# Editing a nanobody against an archaeal TfoX N-terminal domain protein

The target is a TfoX N-terminal domain-containing protein from Archaea, and the sequence used may be just one domain of it. Its site spans a set of strands, the nearby loops and the C-terminal end of a helix.

Target sequence: MPSGANSLEKVRSVLPEITARKMMGEYLLYMDGILFGGIYDDRLLLKITKASSTMLKEYDSALPYDGGGEMILFSEPYDEELLKKVVMAMVPELRK

The binder is a 112-residue nanobody, starting from: EVQLVESGGGLVQAGGSLRLSCVASGITIDHDEMAWYRQPPGNERDWVATIMGHRTEYADSVKGRFTVSRDNAKNTLYLQMNSLEPEDTATYYCWDGERQIWGQGTLVTVSS

In silico complex, binder last:
């Protein structure tokens, strides 16, 4: 089993509306066609936006891979209500 | 308006080289996960190469012959194709993962 399949299932249980695209063994995650984050080495990383940085002040940052941009590490165990709220707030910002 | 425009395709003899360009407008592709695909005549669109940060990955059929790269100053993705073979004949498409958009394609024909 690829290491990302179980991690993707956990995220989908909280955010059933998302779509995912697998690339180089990682997952790109989309809400309404808008890329909001990814699963990288079984870590859920969220793009840094006004909403995510404000709502997730206590969360650490991380790089998804060498040469990638800094993201917010949404660490397990997931605060499911917070995850729903932050992603829904991020989407309008990212849609432009 | 967000667009990807491929260019550089054409007719080339087997063993030759071509460099394809994909110029992005309306977005900055810096740090974007991007890929090249190709669609041989009468066939499905096949993955060719991916660039993600400093990492690149290639389909087995092109490994060692093709190189994907990015020039952020020109907002352009490239595909250098060397040692071309007739089976490389296809329309080549650029794809950007940030917006999930495709270019219109550029035709490469490799004659024997």
């Amino acid at each position: 089993m690829p290491s990302g399949a179980n991690s993707l299932e956990k995220v989908r249980s909280v955010l059933p509306e998302i779509t995912a695209r697998k690339m180089m063994g990682e997952y790109l995650l989309y809400m309404d066609g808008i890329l909001f984050g990814g699963i990288y080495d079984d870590r859920l990383l969220l793009k840094i936006t006004k909403a995510s940085s404000t709502m997730l002040k206590e969360y650490d940052s991380a790089l998804p891979y060498d040469g990638g941009g800094e993201m917010i590490l949404f660490s397990e165990p997931y605060d499911e209500e917070l995850l729903k709220k932050v992603v829904m707030a991020m989407v309008p910002e990212l849609r432009k | 308006e967000v667009q990807l425009v491929e260019s550089g395709g054409g007719l080339v003899q087997a063993g030759g080289s071509l460099r394809l360009s994909c110029v992005a407008s309306g977005i900055t592709i810096d740090h974007d996960e991007m890929a090249w695909y190709r669609q041989p005549p009468g066939n499905e669109r096949d993955w060719v190469a991916t660039i993600m940060g400093h990492r690149t990955e290639y389909a087995d059929s092109v490994k060692g012959r093709f190189t994907v790269s990015r020039d952020n100053a020109k907002n352009t993705l490239y595909l250098q194709m060397n040692s071309l073979e007739p089976e490389d004949t296809a329309t080549y498409y650029c794809w950007d993962g940030e917006r999930q958009i495709w270019g219109q394609g550029t035709l490469v024909t490799v004659s024997s």

Numbering runs sequentially along each chain and follows no antibody scheme. All structures are predicted, and each outcome comes from comparing modelled interfaces, with nothing measured. Every variant is made from, and judged against, the best design so far, called the working design.

## 1. H31T

H31T, in CDR1, lowers predicted affinity. The binder's His31 hydrogen-bonds to the backbone of target Gly67, a reach that the shorter threonine may lack. The variant's pose is too uncertain to confirm this, and histidine stays.

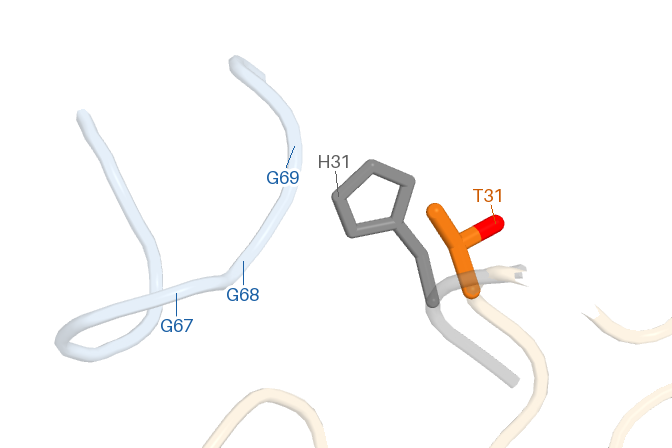
H31T beside target Gly67, Gly68 and Gly69, with the old side chain gray, the new one orange and target residues blue. Here and below, any dashes link polar atoms that lie close in one sampled model; only those that persist from model to model count as bonds in the text.

## 2. T50D

T50D, in CDR2, brings a large predicted gain and joins the working design. Threonine lies against target Met23 and Met24. Aspartate keeps the Met23 contact and forms a salt bridge with target Arg21, while the binder's Met52 also settles against Met23. Placing a negative charge near that arginine is a likely source of the gain.

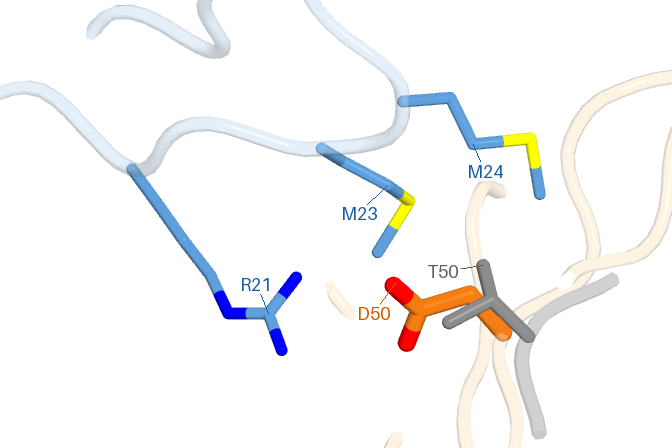
T50D with target Arg21, Met23 and Met24.

## 3. R99G

Predicted affinity is essentially unchanged by R99G, in CDR3. Arginine hydrogen-bonds to the backbone of target Lys96, whereas glycine makes no lasting contact. That bond seems to contribute little here. The working design keeps Arg99.

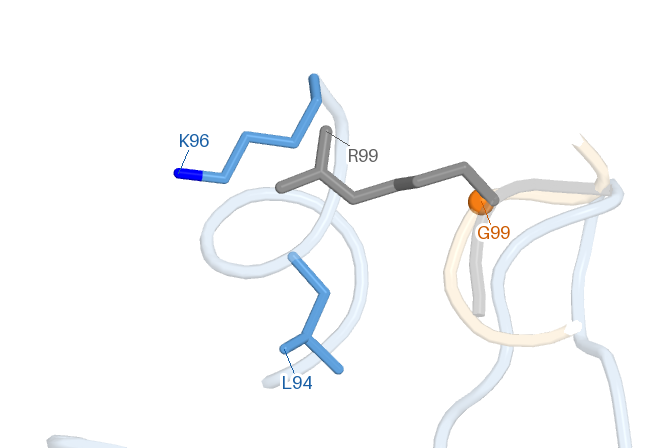
R99G with target Leu94 and Lys96.

## 4. T56Y/G97V/R99V

Together, T56Y in CDR2 and G97V/R99V in CDR3 give a predicted loss, and none is kept. Position 56 only grazes target Met24 in either form. Val97 retains its backbone bond to target Tyr30 and adds packing on Met23 and Leu28, while Val99 rests on target Lys96 without arginine's hydrogen bond.

Elsewhere, the binder's Glu33 leaves target Leu28, and His54 loses its backbone bond to target Asp66. The new packing may displace existing contacts, but no single edit can be blamed.

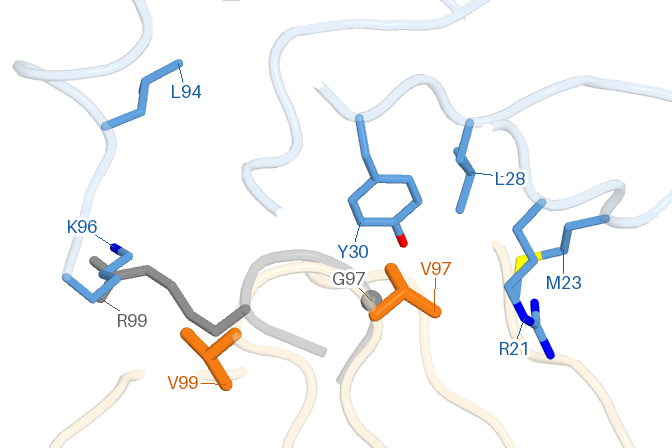
G97V/R99V with target Arg21, Met23, Leu28, Tyr30, Leu94 and Lys96.

## 5. G53T

With G53T, in CDR2, predicted affinity is much lower. Glycine lightly brushes the target loop from Tyr65 to Gly68, and the variant cannot be placed reliably. A branched side chain may crowd that loop or disturb a CDR2 backbone shape that needs glycine. Gly53 stays.

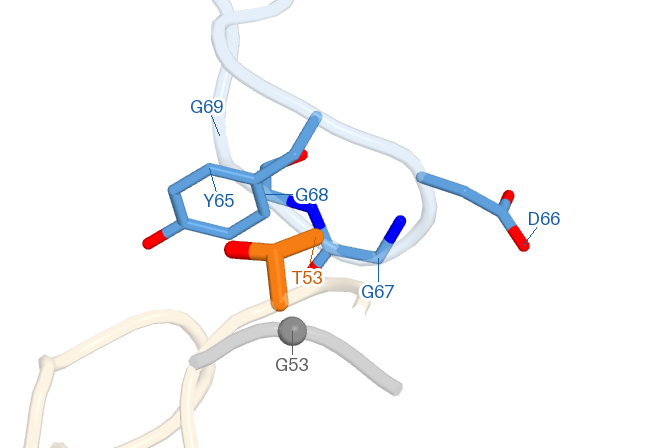
G53T laid onto the working design's pose, with target Tyr65, Asp66 and Gly67 to Gly69.

## 6. E33Y

E33Y, in CDR1, produces a predicted loss and is set aside. Glutamate packs against target Met23, Leu28 and Tyr65 and hydrogen-bonds to Tyr40 and Tyr65. Tyrosine reaches Leu35 and keeps the Tyr40 bond, but gives up Tyr65. The binder's His31 and His54 also lose bonds to the backbone of target Gly67 and Asp66, respectively, suggesting that the bulky ring shifts the binder away from that loop.

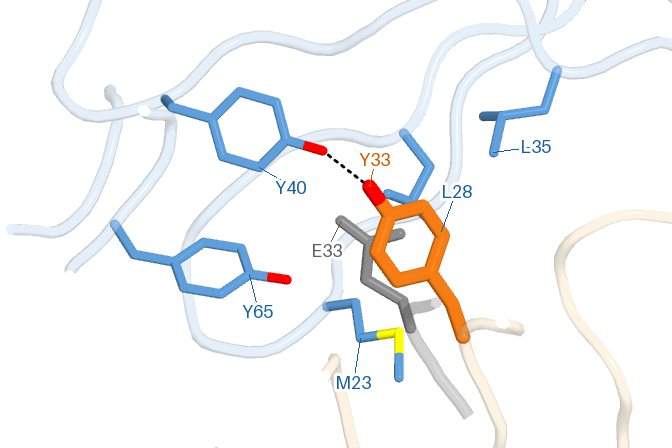
E33Y with target Met23, Leu28, Leu35, Tyr40 and Tyr65.

## 7. E33P

Predicted affinity is higher with E33P, which enters the working design. Proline keeps the packing on target Met23 and Leu28 while shedding both of glutamate's hydrogen bonds. A compact nonpolar residue probably suits this hydrophobic patch better than a partly buried charge or a large aromatic ring.

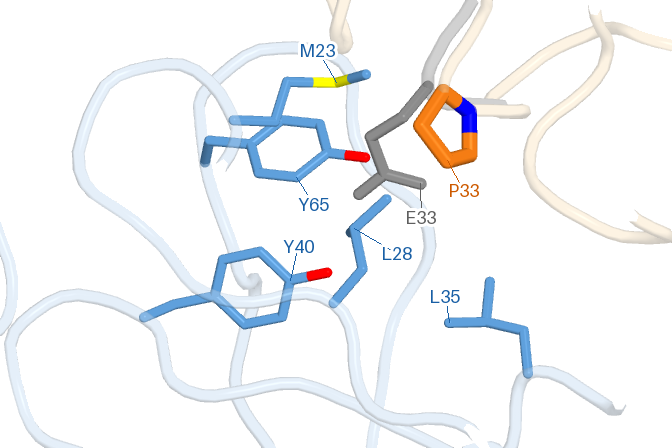
E33P with target Met23, Leu28, Leu35, Tyr40 and Tyr65.

## 8. H54N

H54N, in CDR2, leaves predicted affinity about level. Asparagine loses histidine's packing on target Asp66 and Gly67 but preserves the backbone-to-backbone bond with Asp66. The main chain may matter more here than the side chain. His54 remains.

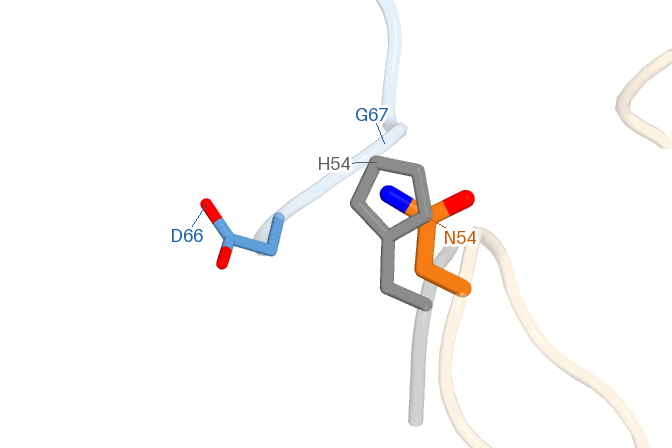
H54N with target Asp66 and Gly67.

## 9. E98D

A predicted gain follows E98D, in CDR3, and the edit is carried forward. Both acids form a salt bridge with target Lys47, but aspartate also packs on Leu35. The binder's Pro33 now reaches Leu35 too, and His31 meets target Gly69. Shortening the side chain by one carbon may allow a closer fit without sacrificing the charge pair.

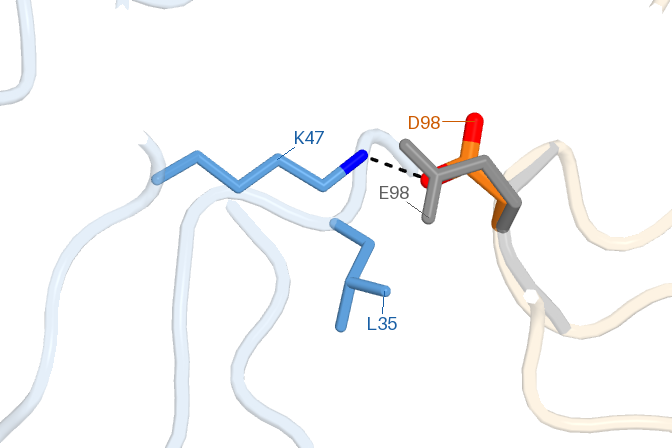
E98D with target Leu35 and Lys47.

## 10. T56A/E57V/G97N

Predicted affinity falls sharply with T56A/E57V in CDR2 and G97N in CDR3, so all three are dropped. Positions 56 and 57 meet target Met24 much as before. Asn97 keeps the backbone bond to target Tyr30, adds a hydrogen bond to Arg21, and packs on Arg21 and Leu28.

However, the binder's Pro33 leaves target Leu35, and its Arg55 and Arg99 lose bonds to the backbone of target Met24 and Lys96. Crowding at position 97 is plausible, as with valine, but neither variant isolates it.

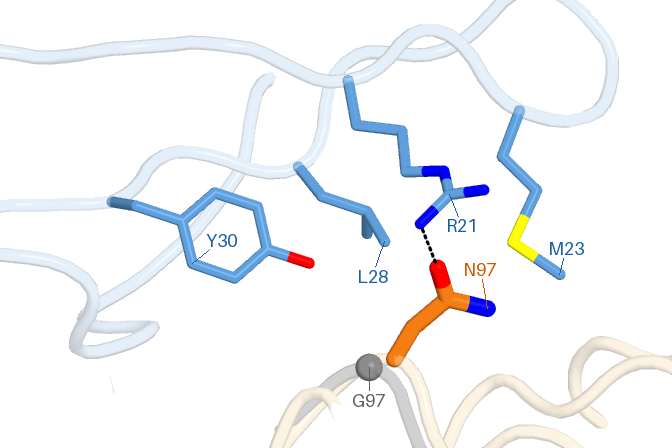
G97N with target Arg21, Met23, Leu28 and Tyr30.

## 11. P33K/D50N/G53R

P33K/D50N/G53R, spanning CDR1 and CDR2, causes a large predicted loss and is discarded. No dependable pose emerges. The edits put a charge by target Met23, Leu28 and Leu35, neutralize the binder's Asp50, and replace Gly53 with a long side chain. Any of these could contribute.

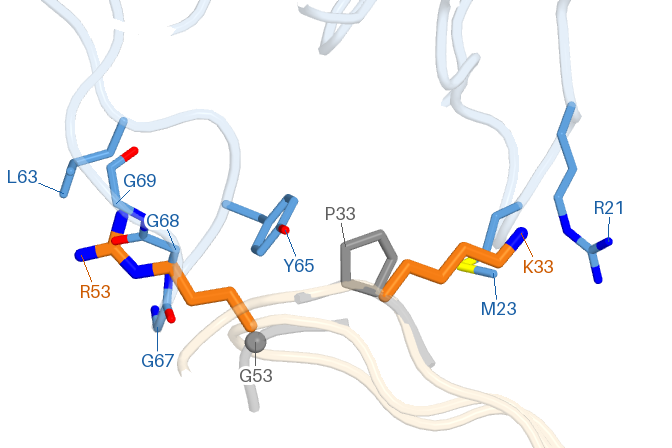
P33K/G53R laid onto the working design's pose, with target Arg21, Met23, Leu63, Tyr65 and Gly67 to Gly69.

## 12. M34L

M34L, in CDR1, makes no appreciable difference to predicted affinity. Both residues are hydrophobic and scarcely reach target Met23, so the interface probably has little to respond to. Met34 is retained.

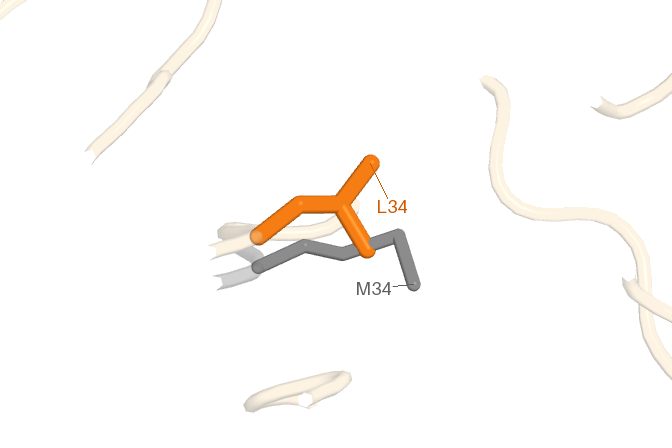
M34L, with no target residue close enough to be drawn.

## 13. H54N

Repeated on the updated working design, H54N again leaves predicted affinity steady. Asparagine reproduces histidine's backbone bond, additional hydrogen bond and packing with target Asp66, losing only the Gly67 contact. That contact appears dispensable, and His54 stays.

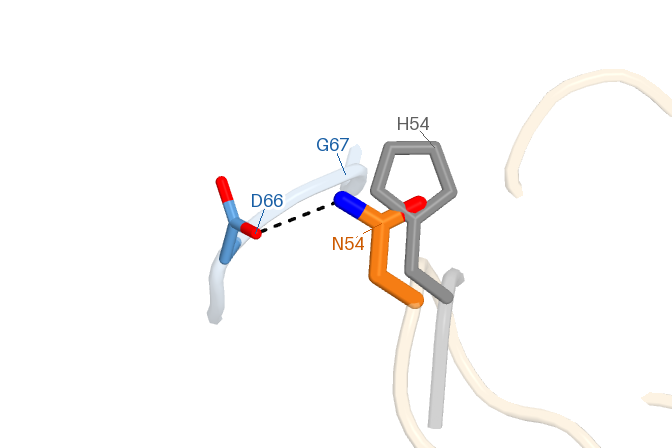
H54N with target Asp66 and Gly67.

## 14. D30R/D32N/P33V

The CDR1 edits D30R/D32N/P33V raise predicted affinity, and all join the working design. Positions 30 and 32 have no stable target contact before or after. Val33, another compact nonpolar residue, packs on target Met23 and Leu28 but loses Leu35.

In CDR3, Asp98 gains a backbone-to-backbone bond with target Leu35, and Arg99 bonds to the backbone of target Arg95. A small change in seating or in overall charge could explain the gain, but credit belongs to the group.

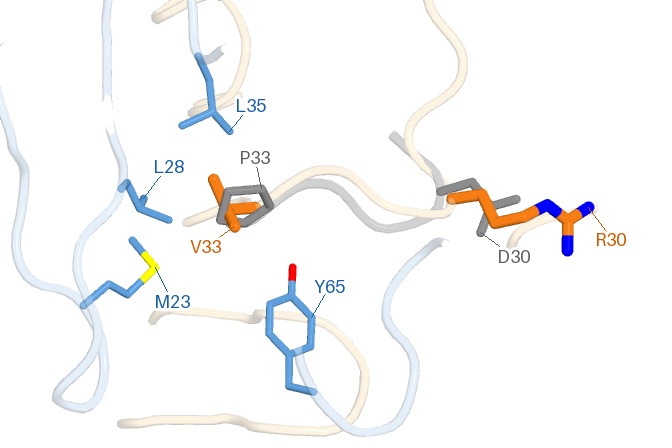
P33V/D30R with target Met23, Leu28, Leu35 and Tyr65.

## 15. R99D

R99D gives a large predicted loss and is not kept. Aspartate forms a salt bridge with target Lys96, replacing arginine's bonds to the backbone of Arg95 and Lys96. The binder's Asp98 loses its backbone bond with target Leu35, and Met52 leaves target Met23. Since glycine was tolerated earlier, the acid itself may be the problem, perhaps pulling CDR3 out of position.

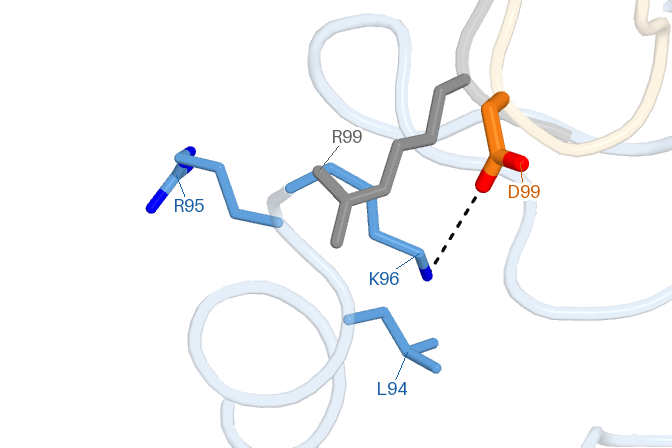
R99D with target Leu94, Arg95 and Lys96.

## 16. G53K

Predicted affinity is far lower with G53K, so glycine stays. Lys53 bonds through its backbone to target Tyr65, and a few contacts appear elsewhere. Yet the binder's His31 loses its hold on target Gly69, and His54 loses its backbone bond with target Asp66. As with threonine, a side chain here seems to disrupt the fit against this loop.

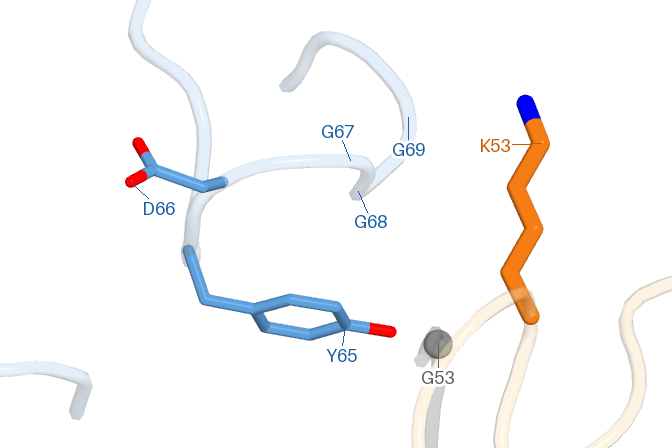
G53K with target Tyr65, Asp66 and Gly67 to Gly69.

## 17. D98M

D98M results in a predicted loss, and Asp98 is retained. Methionine preserves the backbone bond with target Leu35 but loses both the packing on it and the salt bridge to Lys47. New contacts from the binder's His31 and Trp95 apparently do not compensate, which suggests that the short acid matters.

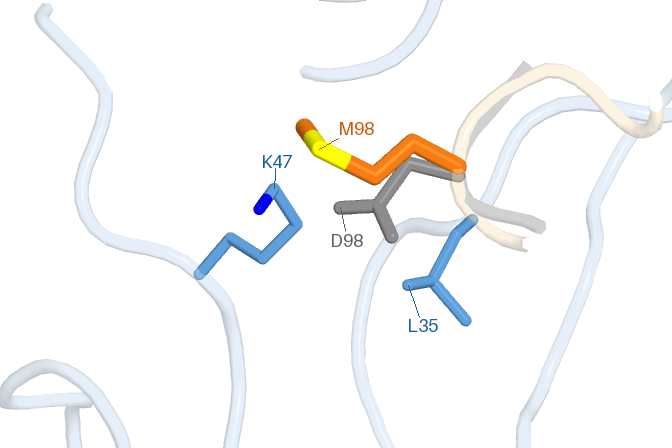
D98M with target Leu35 and Lys47.

## 18. H54R

H54R has little effect on predicted affinity and is not adopted. Arginine keeps the backbone bond with target Asp66 and the packing on Asp66 and Gly67, trading a hydrogen bond for a salt bridge. That charge pair may be too exposed to water to add much.

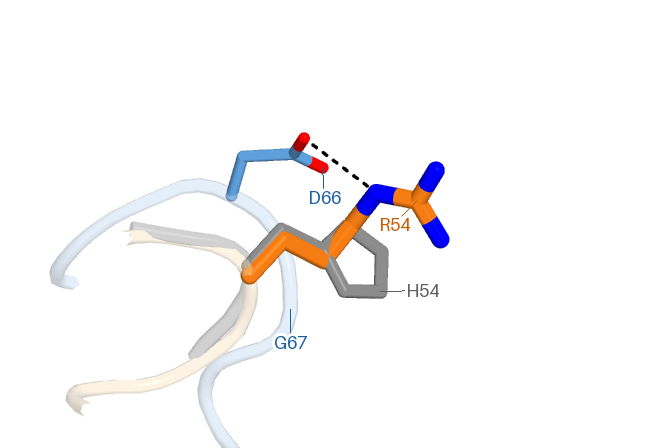
H54R with target Asp66 and Gly67.

## The resulting design

The best design is variant 14, which carries D30R/D32N/E33V/T50D/E98D. Its predicted affinity is much higher than that of the starting nanobody, and its interface is modelled with confidence.

Final sequence: EVQLVESGGGLVQAGGSLRLSCVASGITIRHNVMAWYRQPPGNERDWVADIMGHRTEYADSVKGRFTVSRDNAKNTLYLQMNSLEPEDTATYYCWDGDRQIWGQGTLVTVSS

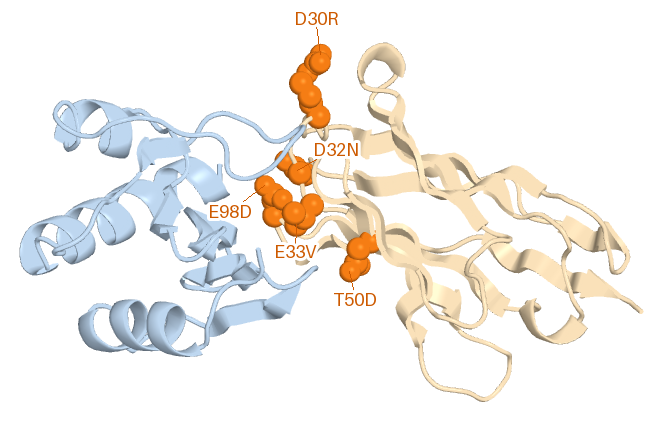
The whole final complex, with the target pale blue, the binder pale orange and side chains that differ from the start as orange spheres.

## What this target wants from a binder

On the target's strands, the predictions favor a compact nonpolar residue at binder position 33, proline or valine, against Met23 and Leu28. They also favor aspartate at binder position 50. Its salt bridge to target Arg21 does not persist in the final model, where the binder's Tyr37 and Trp95 engage that arginine. The binder's Met52, Arg55 and Glu57 cover target Met24, though none is tested alone.

Along the target loop from Tyr65 to Gly69, the predictions favor keeping the binder's His31 and Gly53. Position 54 accepts histidine, asparagine or arginine, all preserving the backbone bond to target Asp66. In CDR3, aspartate is preferred at 98, pairing with target Lys47 and packing on Leu35. Gly97 and Gln100 meet target Tyr30, and keeping Gly97 is the cautious choice.

The models argue against a side chain at binder position 53, a bulky ring at 33, loss of the acid at 98 and aspartate at 99. They favor edits that preserve the backbone bonds to the target, since a new salt bridge or extra packing can come with lower predicted affinity when those bonds are lost.